# Mutating a nanobody against ribosomal protein uS10

The target was small ribosomal subunit protein uS10 from Verrucomicrobiota incertae sedis.

Target sequence: MENSNLSKLKNKIRIILRSYHYKNIIEAVNNIMSIAFKTGSVFKGPVPLPVIKKKFAVNRSPHSDKESMDIFEIRIYKRLLDIIQPSPSTVDELKKLNLSSGVDINIII

Starting nanobody, numbered sequentially rather than by an antibody scheme: EVQLVESGGGLVQAGESLRLSCAASGSLFKFWFAGWYRQPPGKQREGVAAILLGTDIEYAESVKGRFAISKANAKNTVYLQMNSLRPEDTAVYYCKVDIDSPVYWGQGTQVTVSS

Here is the predicted structure of the unmutated complex.
């Protein structure tokens, strides 16, 4: 009983995705879910983590003599997804996964 | 706490159709994933059909063109329409739904296809 539960916990992969691009992170999440689904692995999530917003005031001086400042906002989207008892084929497919540029993947075991 | 209730399974002849339903009790929800899995006799559980984020749909290659997954958000229900059934589709079918926090599985419904 306890050994079975410990093995189950030991065989969990946690995936954290980060991106500045909302559409890219959604595509990445769908790709990972598709891989897990097709290879028979169980997963939890995706869980949207808090969006980090950073604002910058930038003095843009176009040739037209504009004096107003532009306000830029950078958003960092994060998603968390756990794959439970990943099969060897799930791991192999995840290693082959090519995410869109601008998506950072962090895998925690 | 959400509970999932599958229904619609049974015994059918090859070539016939069945429609499985998975009704979620309790709350209004948006789910991140909803899918059907099956476990054939003596085999590992395998994925059948899923609705992903952005309404993307995935099917196992063996059921593509024959099965259709859908959802009715107003009823908190996910459906699996199974057409042109074959004896190899015989399995216990489970639904799985991921909502904000915990993953929910149904208890399973038996589908038996005789030749």
């Amino acid at each position: 009983m306890e050994n079975s539960n410990l093995s189950k916990l030991k065989n969990k992969i946690r995936i954290i995705l980060r991106s500045y691009h909302y559409k890219n992170i959604i595509e990445a999440v769908n790709n990972i879910m598709s891989i897990a689904f097709k290879t028979g692995s169980v997963f939890k999530g995706p869980v949207p983590l808090p969006v980090i917003k950073k604002k910058f005031a930038v003095n843009r001086s176009p040739h037209s003599d504009k004096e107003s400042m532009d306000i830029f906002e950078i958003r960092i989207y994060k998603r968390l997804l756990d794959i439970i008892q990943p099969s060897p084929s799930t791991v192999d497919e995840l290693k082959k996964l090519n995410l869109s540029s601008g998506v950072d993947i962090n895998i925690i075991i | 706490e959400v509970q999932l209730v599958e229904s619609g399974g049974g015994l059918v002849q090859a070539g016939e159709s069945l429609r499985l339903s998975c009704a979620a009790s309790g709350s209004l929800f948006k789910f991140w994933f909803a899918g059907w899995y099956r476990q054939p006799p003596g085999k590992q559980r395998e994925g059948v059909a899923a609705i992903l984020l952005g309404t993307d749909i995935e099917y196992a290659e063996s059921v593509k063109g024959r099965f259709a997954i859908s959802k009715a958000n107003a009823k908190n229900t996910v459906y699996l329409q199974m057409n042109s059934l074959r004896p190899e589709d015989t399995a216990v079918y489970y639904c799985k739904v991921d909502i904000d926090s915990p993953v929910y599985w149904g208890q399973g419904t038996q589908v038996t296809v005789s030749s």

All structures and binding effects described here came from computational prediction, and none was measured.

1. The first trial paired Ala50→Lys with Tyr59→Leu, and the predicted outcome was a loss of affinity. Both positions lay in the binder's CDR2, where one mutation replaced a methyl group with a long, charged chain and the other removed an aromatic ring. Neither the starting design nor the variant could be placed reliably on the target, so contacts offered no explanation, and neither mutation could be blamed alone. The starting design remained the incumbent.

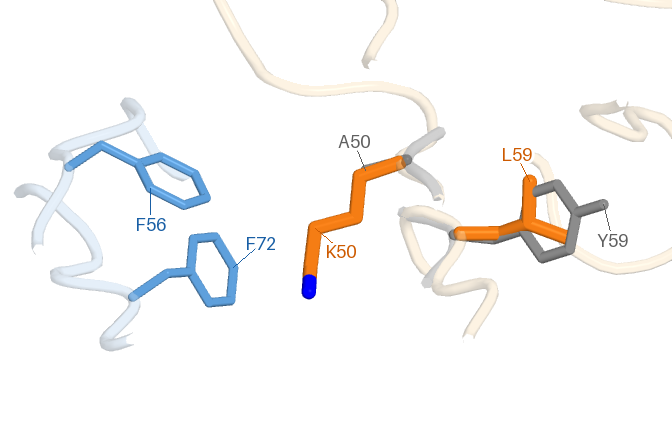
Ala50→Lys and Tyr59→Leu near target Phe56 and Phe72, with the old binder laid onto the new pose, old side chains in gray, new ones in orange and target residues in blue. Dashes in these pictures mark polar contacts in a single prediction; the text counts only contacts that most of the models share.

2. Next came Asp100→Asn in CDR3, which tended to leave predicted binding alone. The amide kept the shape of the aspartate while removing its charge. With the binding mode still uncertain, this suggested only that the charge mattered little in the starting background. The incumbent kept Asp100.

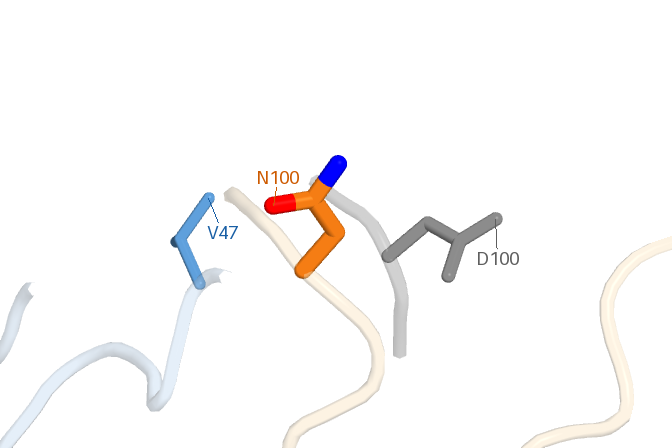
Asp100→Asn, shown with target Val47.

3. Introduced into CDR2, Leu52→Tyr was a setback for modelled binding. A branched aliphatic side chain gave way to a longer, rigid ring with a polar tip. The extra bulk may have been hard to accommodate, but neither design had a trustworthy pose against which to check that idea. Leu52 stayed.

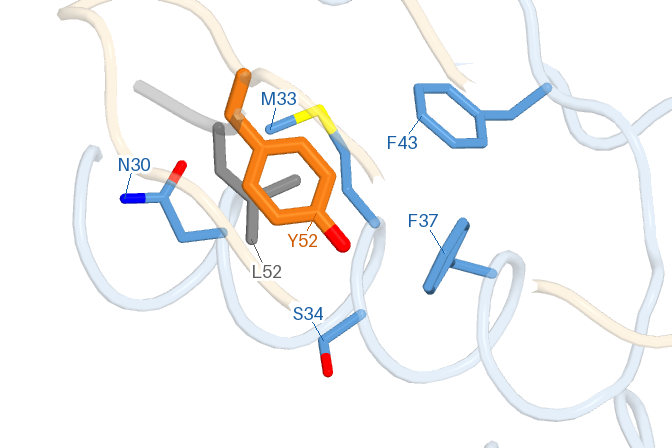
Leu52→Tyr, shown with target Asn30, Met33, Ser34, Phe37 and Phe43.

4. The combination of Phe33→Leu in CDR1 and Glu58→Thr in CDR2 underperformed the incumbent in the predictions. It removed an aromatic ring from one loop and a negative charge from the other. There was again no dependable interface to inspect, and the two effects could not be separated here. The pair was dropped.

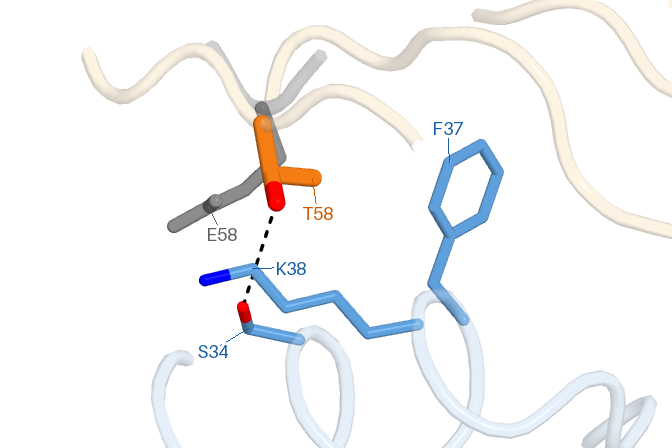
Glu58→Thr, shown with target Ser34, Phe37 and Lys38.

5. The Phe33→Tyr variant was predicted to bind less strongly than the incumbent. The only addition was a hydroxyl at the tip of the CDR1 ring. Such a group can be costly when buried without a hydrogen-bond partner, although the docking was too uncertain to show whether that happened. The binder kept Phe33.

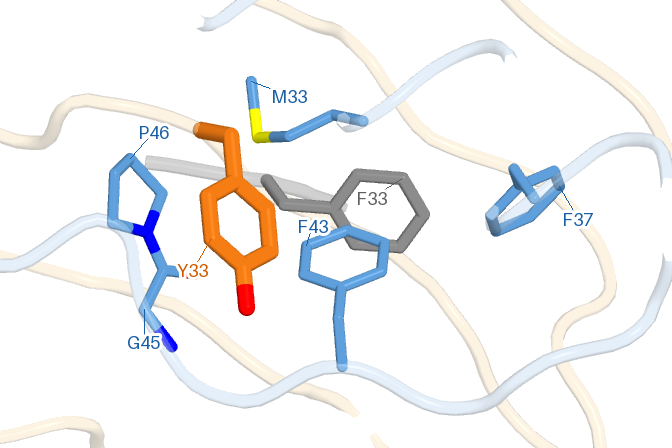
Phe33→Tyr, shown with target Met33, Phe37, Phe43, Gly45 and Pro46.

6. For Trp32→Thr in CDR1 together with Val103→Thr in CDR3, the prediction was a gain of affinity. The nanobody now settled into a credible pose, with its Thr32 resting against target Pro46 and its Thr103 just grazing target Phe43 and Lys44. One reading was that the bulky indole had kept CDR1 from approaching the target loop around Pro46, whereas a small threonine fitted. The mutations arrived together, however, so neither could claim the credit. The double mutant became the incumbent.

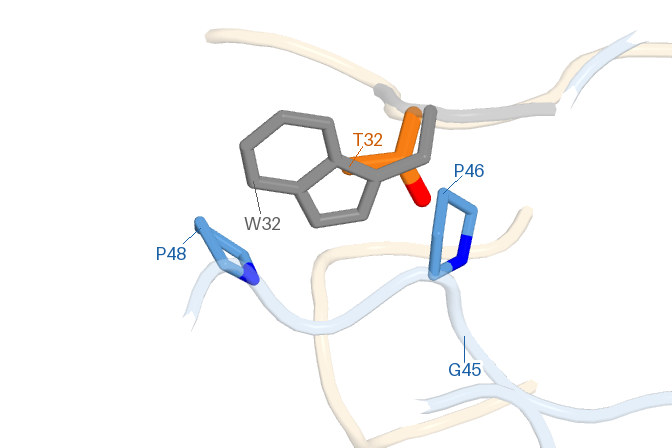
Trp32→Thr, shown with target Gly45, Pro46 and Pro48.

7. Ala50→Leu and Asp56→Tyr, both in CDR2, together worsened predicted binding severely. In the incumbent, these positions faced a target helix, with binder Ala50 lying against target Phe37 and binder Asp56 hydrogen-bonding to target Asn30. The variant no longer had a well-defined pose. A methyl group already in contact with a ring may have left no room for leucine, and tyrosine could hardly reproduce the geometry of a short carboxylate. Either might have been responsible, and both were discarded.

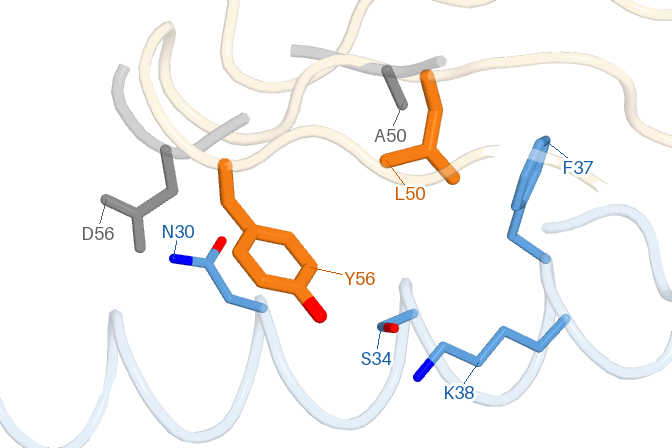
Ala50→Leu and Asp56→Tyr, shown with target Asn30, Ser34, Phe37 and Lys38.

8. Placed in the same incumbent, Phe33→Arg was a major setback for computed binding. The binder's Phe33 had nestled among target Met33 and Phe37, from the helix, and Phe43, from a strand. With arginine there, the model could no longer settle on a binding mode. Presumably the guanidinium group had to shed water to enter this hydrophobic patch and found nothing to compensate. The incumbent stood.

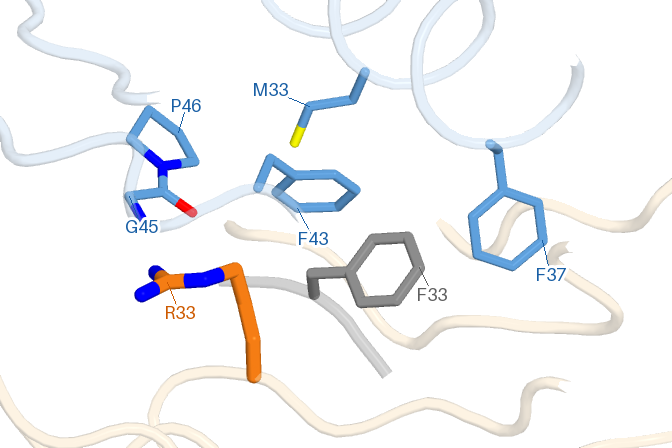
Phe33→Arg, shown with target Met33, Phe37, Phe43, Gly45 and Pro46.

9. Phe33→Trp fell short of the incumbent in predicted binding. The penalty was smaller than for arginine, but the defined pose, with the binder's ring against target Met33, Phe37 and Phe43, was again lost. Since tryptophan preserved aromatic character, size or shape was the likelier problem. Together with the earlier tyrosine result, this suggested a site with little room beyond a plain phenyl ring. Phe33 was retained.

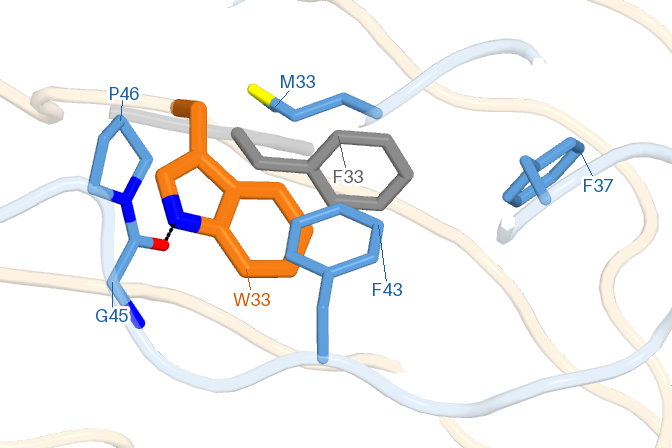
Phe33→Trp, shown with target Met33, Phe37, Phe43, Gly45 and Pro46.

10. The variant carrying Ala50→Tyr and Leu52→Ile was expected to bind far less strongly than the incumbent. Beforehand, binder Ala50 had met target Phe37, and binder Leu52 had lain across target Asn30 and Met33. Afterwards no reliable placement emerged. Tyrosine may have crowded the helix, while isoleucine moved the branch point toward the backbone and may have fitted less well. All three enlargements of Ala50 had now fared poorly, though always alongside another mutation. Neither change was kept.

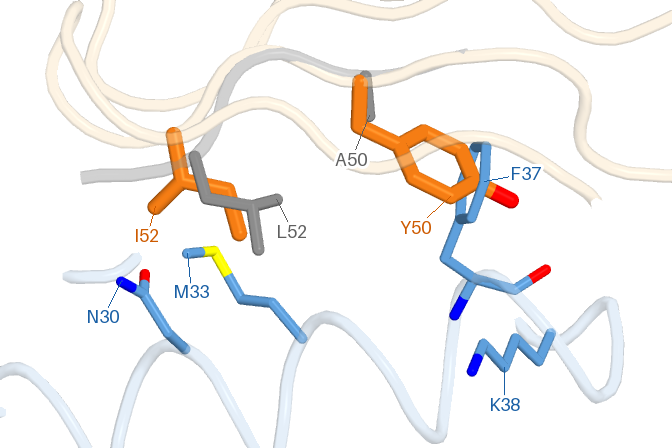
Ala50→Tyr and Leu52→Ile, with the variant laid onto the earlier design's pose beside target Asn30, Met33, Phe37 and Lys38.

11. For Asp98→Asn in CDR3, the predicted outcome was a large gain of affinity. The aspartate had only brushed target Phe43, Lys44 and Gly45, whereas the asparagine hydrogen-bonded to the backbone of Phe43 and Gly45. A carboxylate can only accept hydrogen bonds and sits poorly beside carbonyl oxygens. An amide can both donate and accept, which probably suited this exposed stretch of main chain. A hydrogen bond from binder Arg45 to the backbone of target Gly40 disappeared, apparently at an affordable cost. This variant became the incumbent.

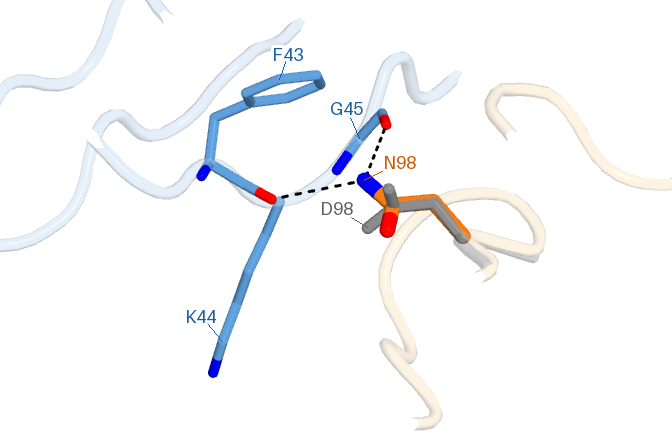
Asp98→Asn, shown with target Phe43, Lys44 and Gly45.

12. Glu58→Thr, now tried alone, improved predicted binding. The CDR2 glutamate had hydrogen-bonded to target Ser34, leaned against Ser34 and Phe37, and formed a salt bridge with target Lys38. Threonine kept the hydrogen bond and the Phe37 contact but gave up the rest, so the contacts alone did not explain the gain. Possibly a short, neutral side chain did the essential work at a lower cost in desolvation and lost flexibility. The result also cast suspicion on Phe33→Leu in trial 4, although the background had differed. Thr58 was carried into the new incumbent.

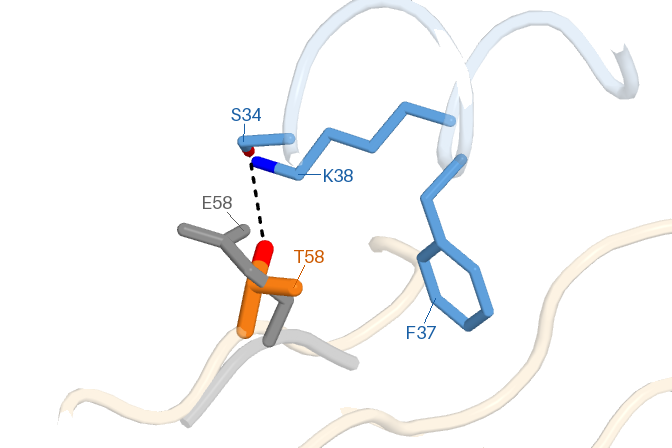
Glu58→Thr, shown with target Ser34, Phe37 and Lys38.

13. Introduced together, Phe33→Pro in CDR1 and Ser101→Asp in CDR3 were a setback for modelled binding. Proline still touched target Met33 and Phe43 and picked up Pro46, but it no longer reached Phe37. Binder Ser101 had skimmed target Lys44, Gly45 and Val47, while the aspartate made no persistent contact. Elsewhere, binder Pro102 gained a contact with target Ile84, but binder Thr32 left target Pro46, and binder Lys96 and Asn98 lost their hydrogen bonds to the backbone of target Phe43. Both loops seemed to have shifted, through either mutation or both, and the pair was rejected.

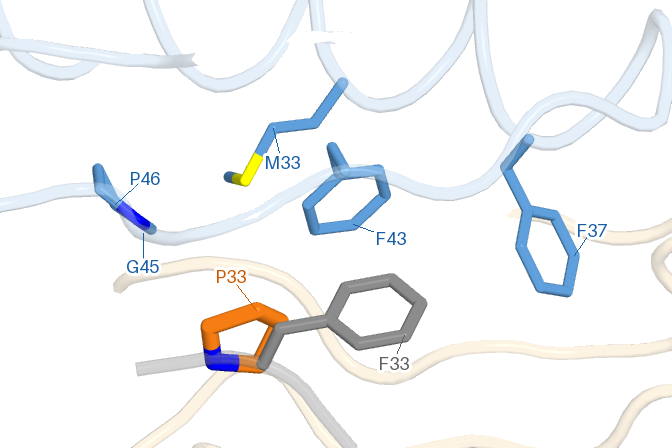
Phe33→Pro, shown with target Met33, Phe37, Phe43, Gly45 and Pro46.

14. Asp56→Lys matched the incumbent in predicted binding. The CDR2 aspartate's hydrogen bond to target Asn30 was replaced by simple packing of the lysine against the same residue. Tolerance of a charge reversal implied that neither the negative charge nor that bond was essential. It also made Ala50→Leu the likelier culprit in trial 7, without clearing tyrosine at position 56. The incumbent kept Asp56.

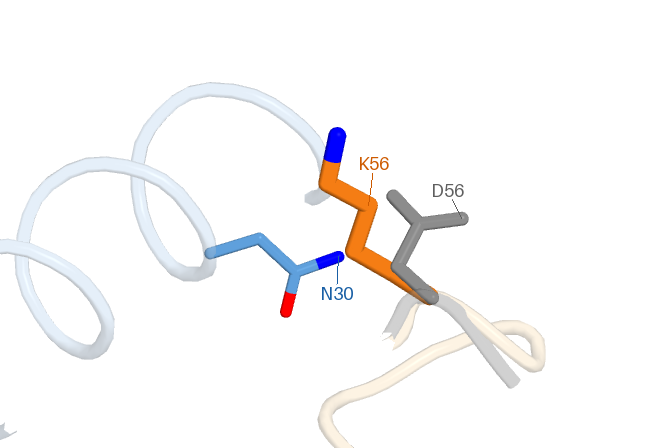
Asp56→Lys, shown with target Asn30.

15. The Tyr59→Ile variant was computed to bind about as strongly as the incumbent. Old and new residues alike made only glancing contact with target Lys38. This CDR2 position appeared to lie at the rim of the interface, where exchanging a ring for a branched aliphatic chain altered little. Tyr59 stayed.

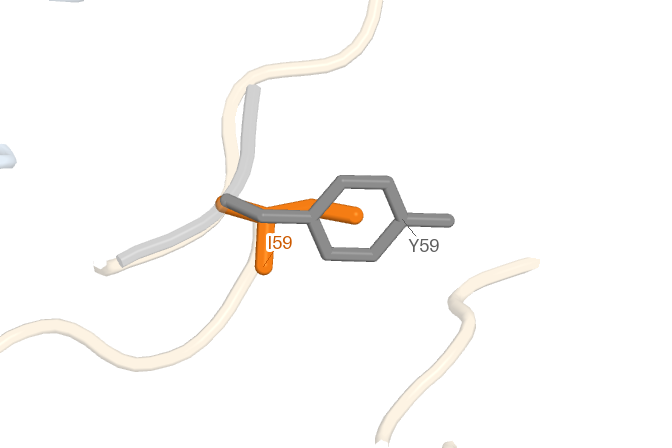
Tyr59→Ile, with no target residue close enough to be drawn.

16. For Phe33→Leu on its own, the prediction was a large loss of affinity. Leucine maintained contact with target Met33 and Phe43 but missed Phe37. The damage also spread: binder Thr32 came away from target Pro46, binder Asn98 lost its hydrogen bond to the backbone of target Phe43, and the main-chain hydrogen bond between binder Asp100 and target Gly45 broke. Hydrophobicity alone seemed insufficient, and the ring's reach probably helped seat both CDR1 and CDR3. The incumbent was unchanged.

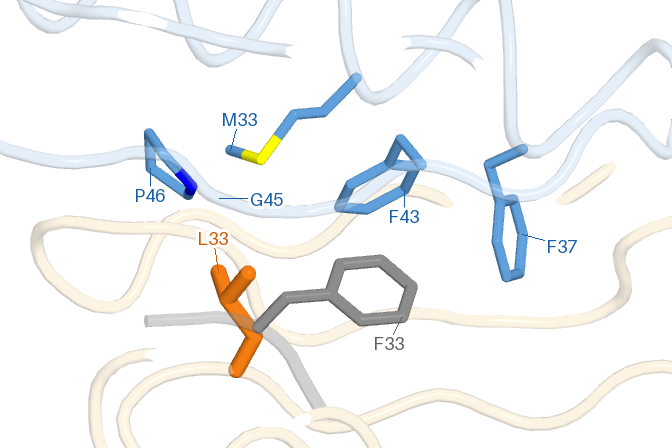
Phe33→Leu, shown with target Met33, Phe37, Phe43, Gly45 and Pro46.

17. Phe33→Val weakened predicted binding. Valine lay against target Met33, Phe43 and Pro46, leaving Phe37 out of reach, and the binder's Thr32, Asn98 and Asp100 lost the same interactions as with leucine. The penalty was milder than leucine's, perhaps because the contact with target Pro46, which proline had also made, offered some compensation. The binder kept its phenylalanine.

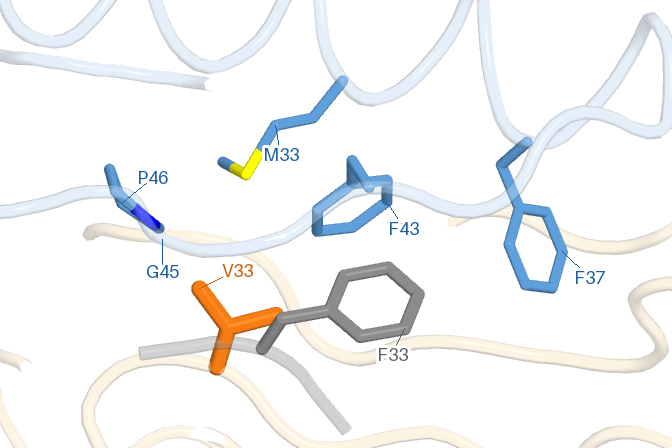
Phe33→Val, shown with target Met33, Phe37, Phe43, Gly45 and Pro46.

The best design overall was the incumbent from trial 12, carrying Trp32→Thr, Glu58→Thr, Asp98→Asn and Val103→Thr. It was predicted to bind far better than the starting nanobody, with moderate confidence in the modelled interface.

Final sequence: EVQLVESGGGLVQAGESLRLSCAASGSLFKFTFAGWYRQPPGKQREGVAAILLGTDITYAESVKGRFAISKANAKNTVYLQMNSLRPEDTAVYYCKVNIDSPTYWGQGTQVTVSS

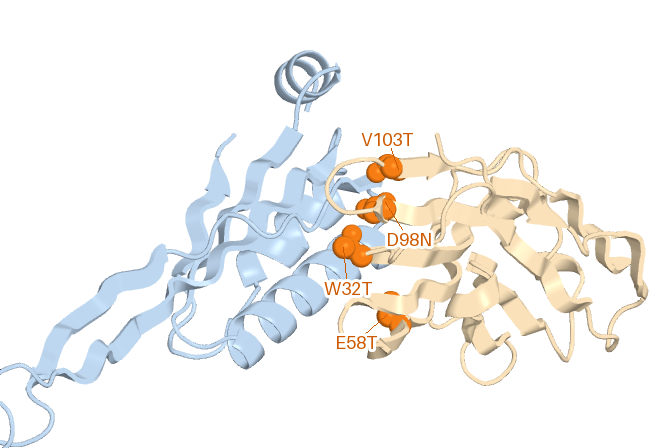
The whole final complex, with the target in pale blue, the binder in pale orange and the side chains that differ from the start as orange spheres.

Against this target, the predictions favored a binder that covered the hydrophobic patch of target Met33, Phe37 and Phe43 while hydrogen-bonding to the adjacent backbone. Phenylalanine at binder position 33 suited that patch better than any alternative tried. A neutral amide was strongly preferred to a carboxylate at binder position 98, where it joined Lys96 and the main chain of Asp100 in engaging the backbone of target Phe43 and Gly45. Threonines at binder positions 32 and 103 were favored as a pair, with Thr32 making the closer contact, at target Pro46.

Along the target helix, the predictions favored a short hydroxyl side chain at binder position 58, facing target Ser34 and Phe37, and the retention of binder Ala50 and Leu52. Binder Leu53 lay against target Ile26, Val29, Met33 and Pro46, and framework residues Tyr37 and Trp105 met target Phe37 and Val42 respectively, though none of these three binder positions was varied. Binder positions 56 and 59 tolerated lysine and isoleucine respectively, without benefit. The predictions argued against making binder residue 33 larger, smaller or charged, against tyrosine at 52 and, on the evidence of paired mutations only, against added bulk at 50.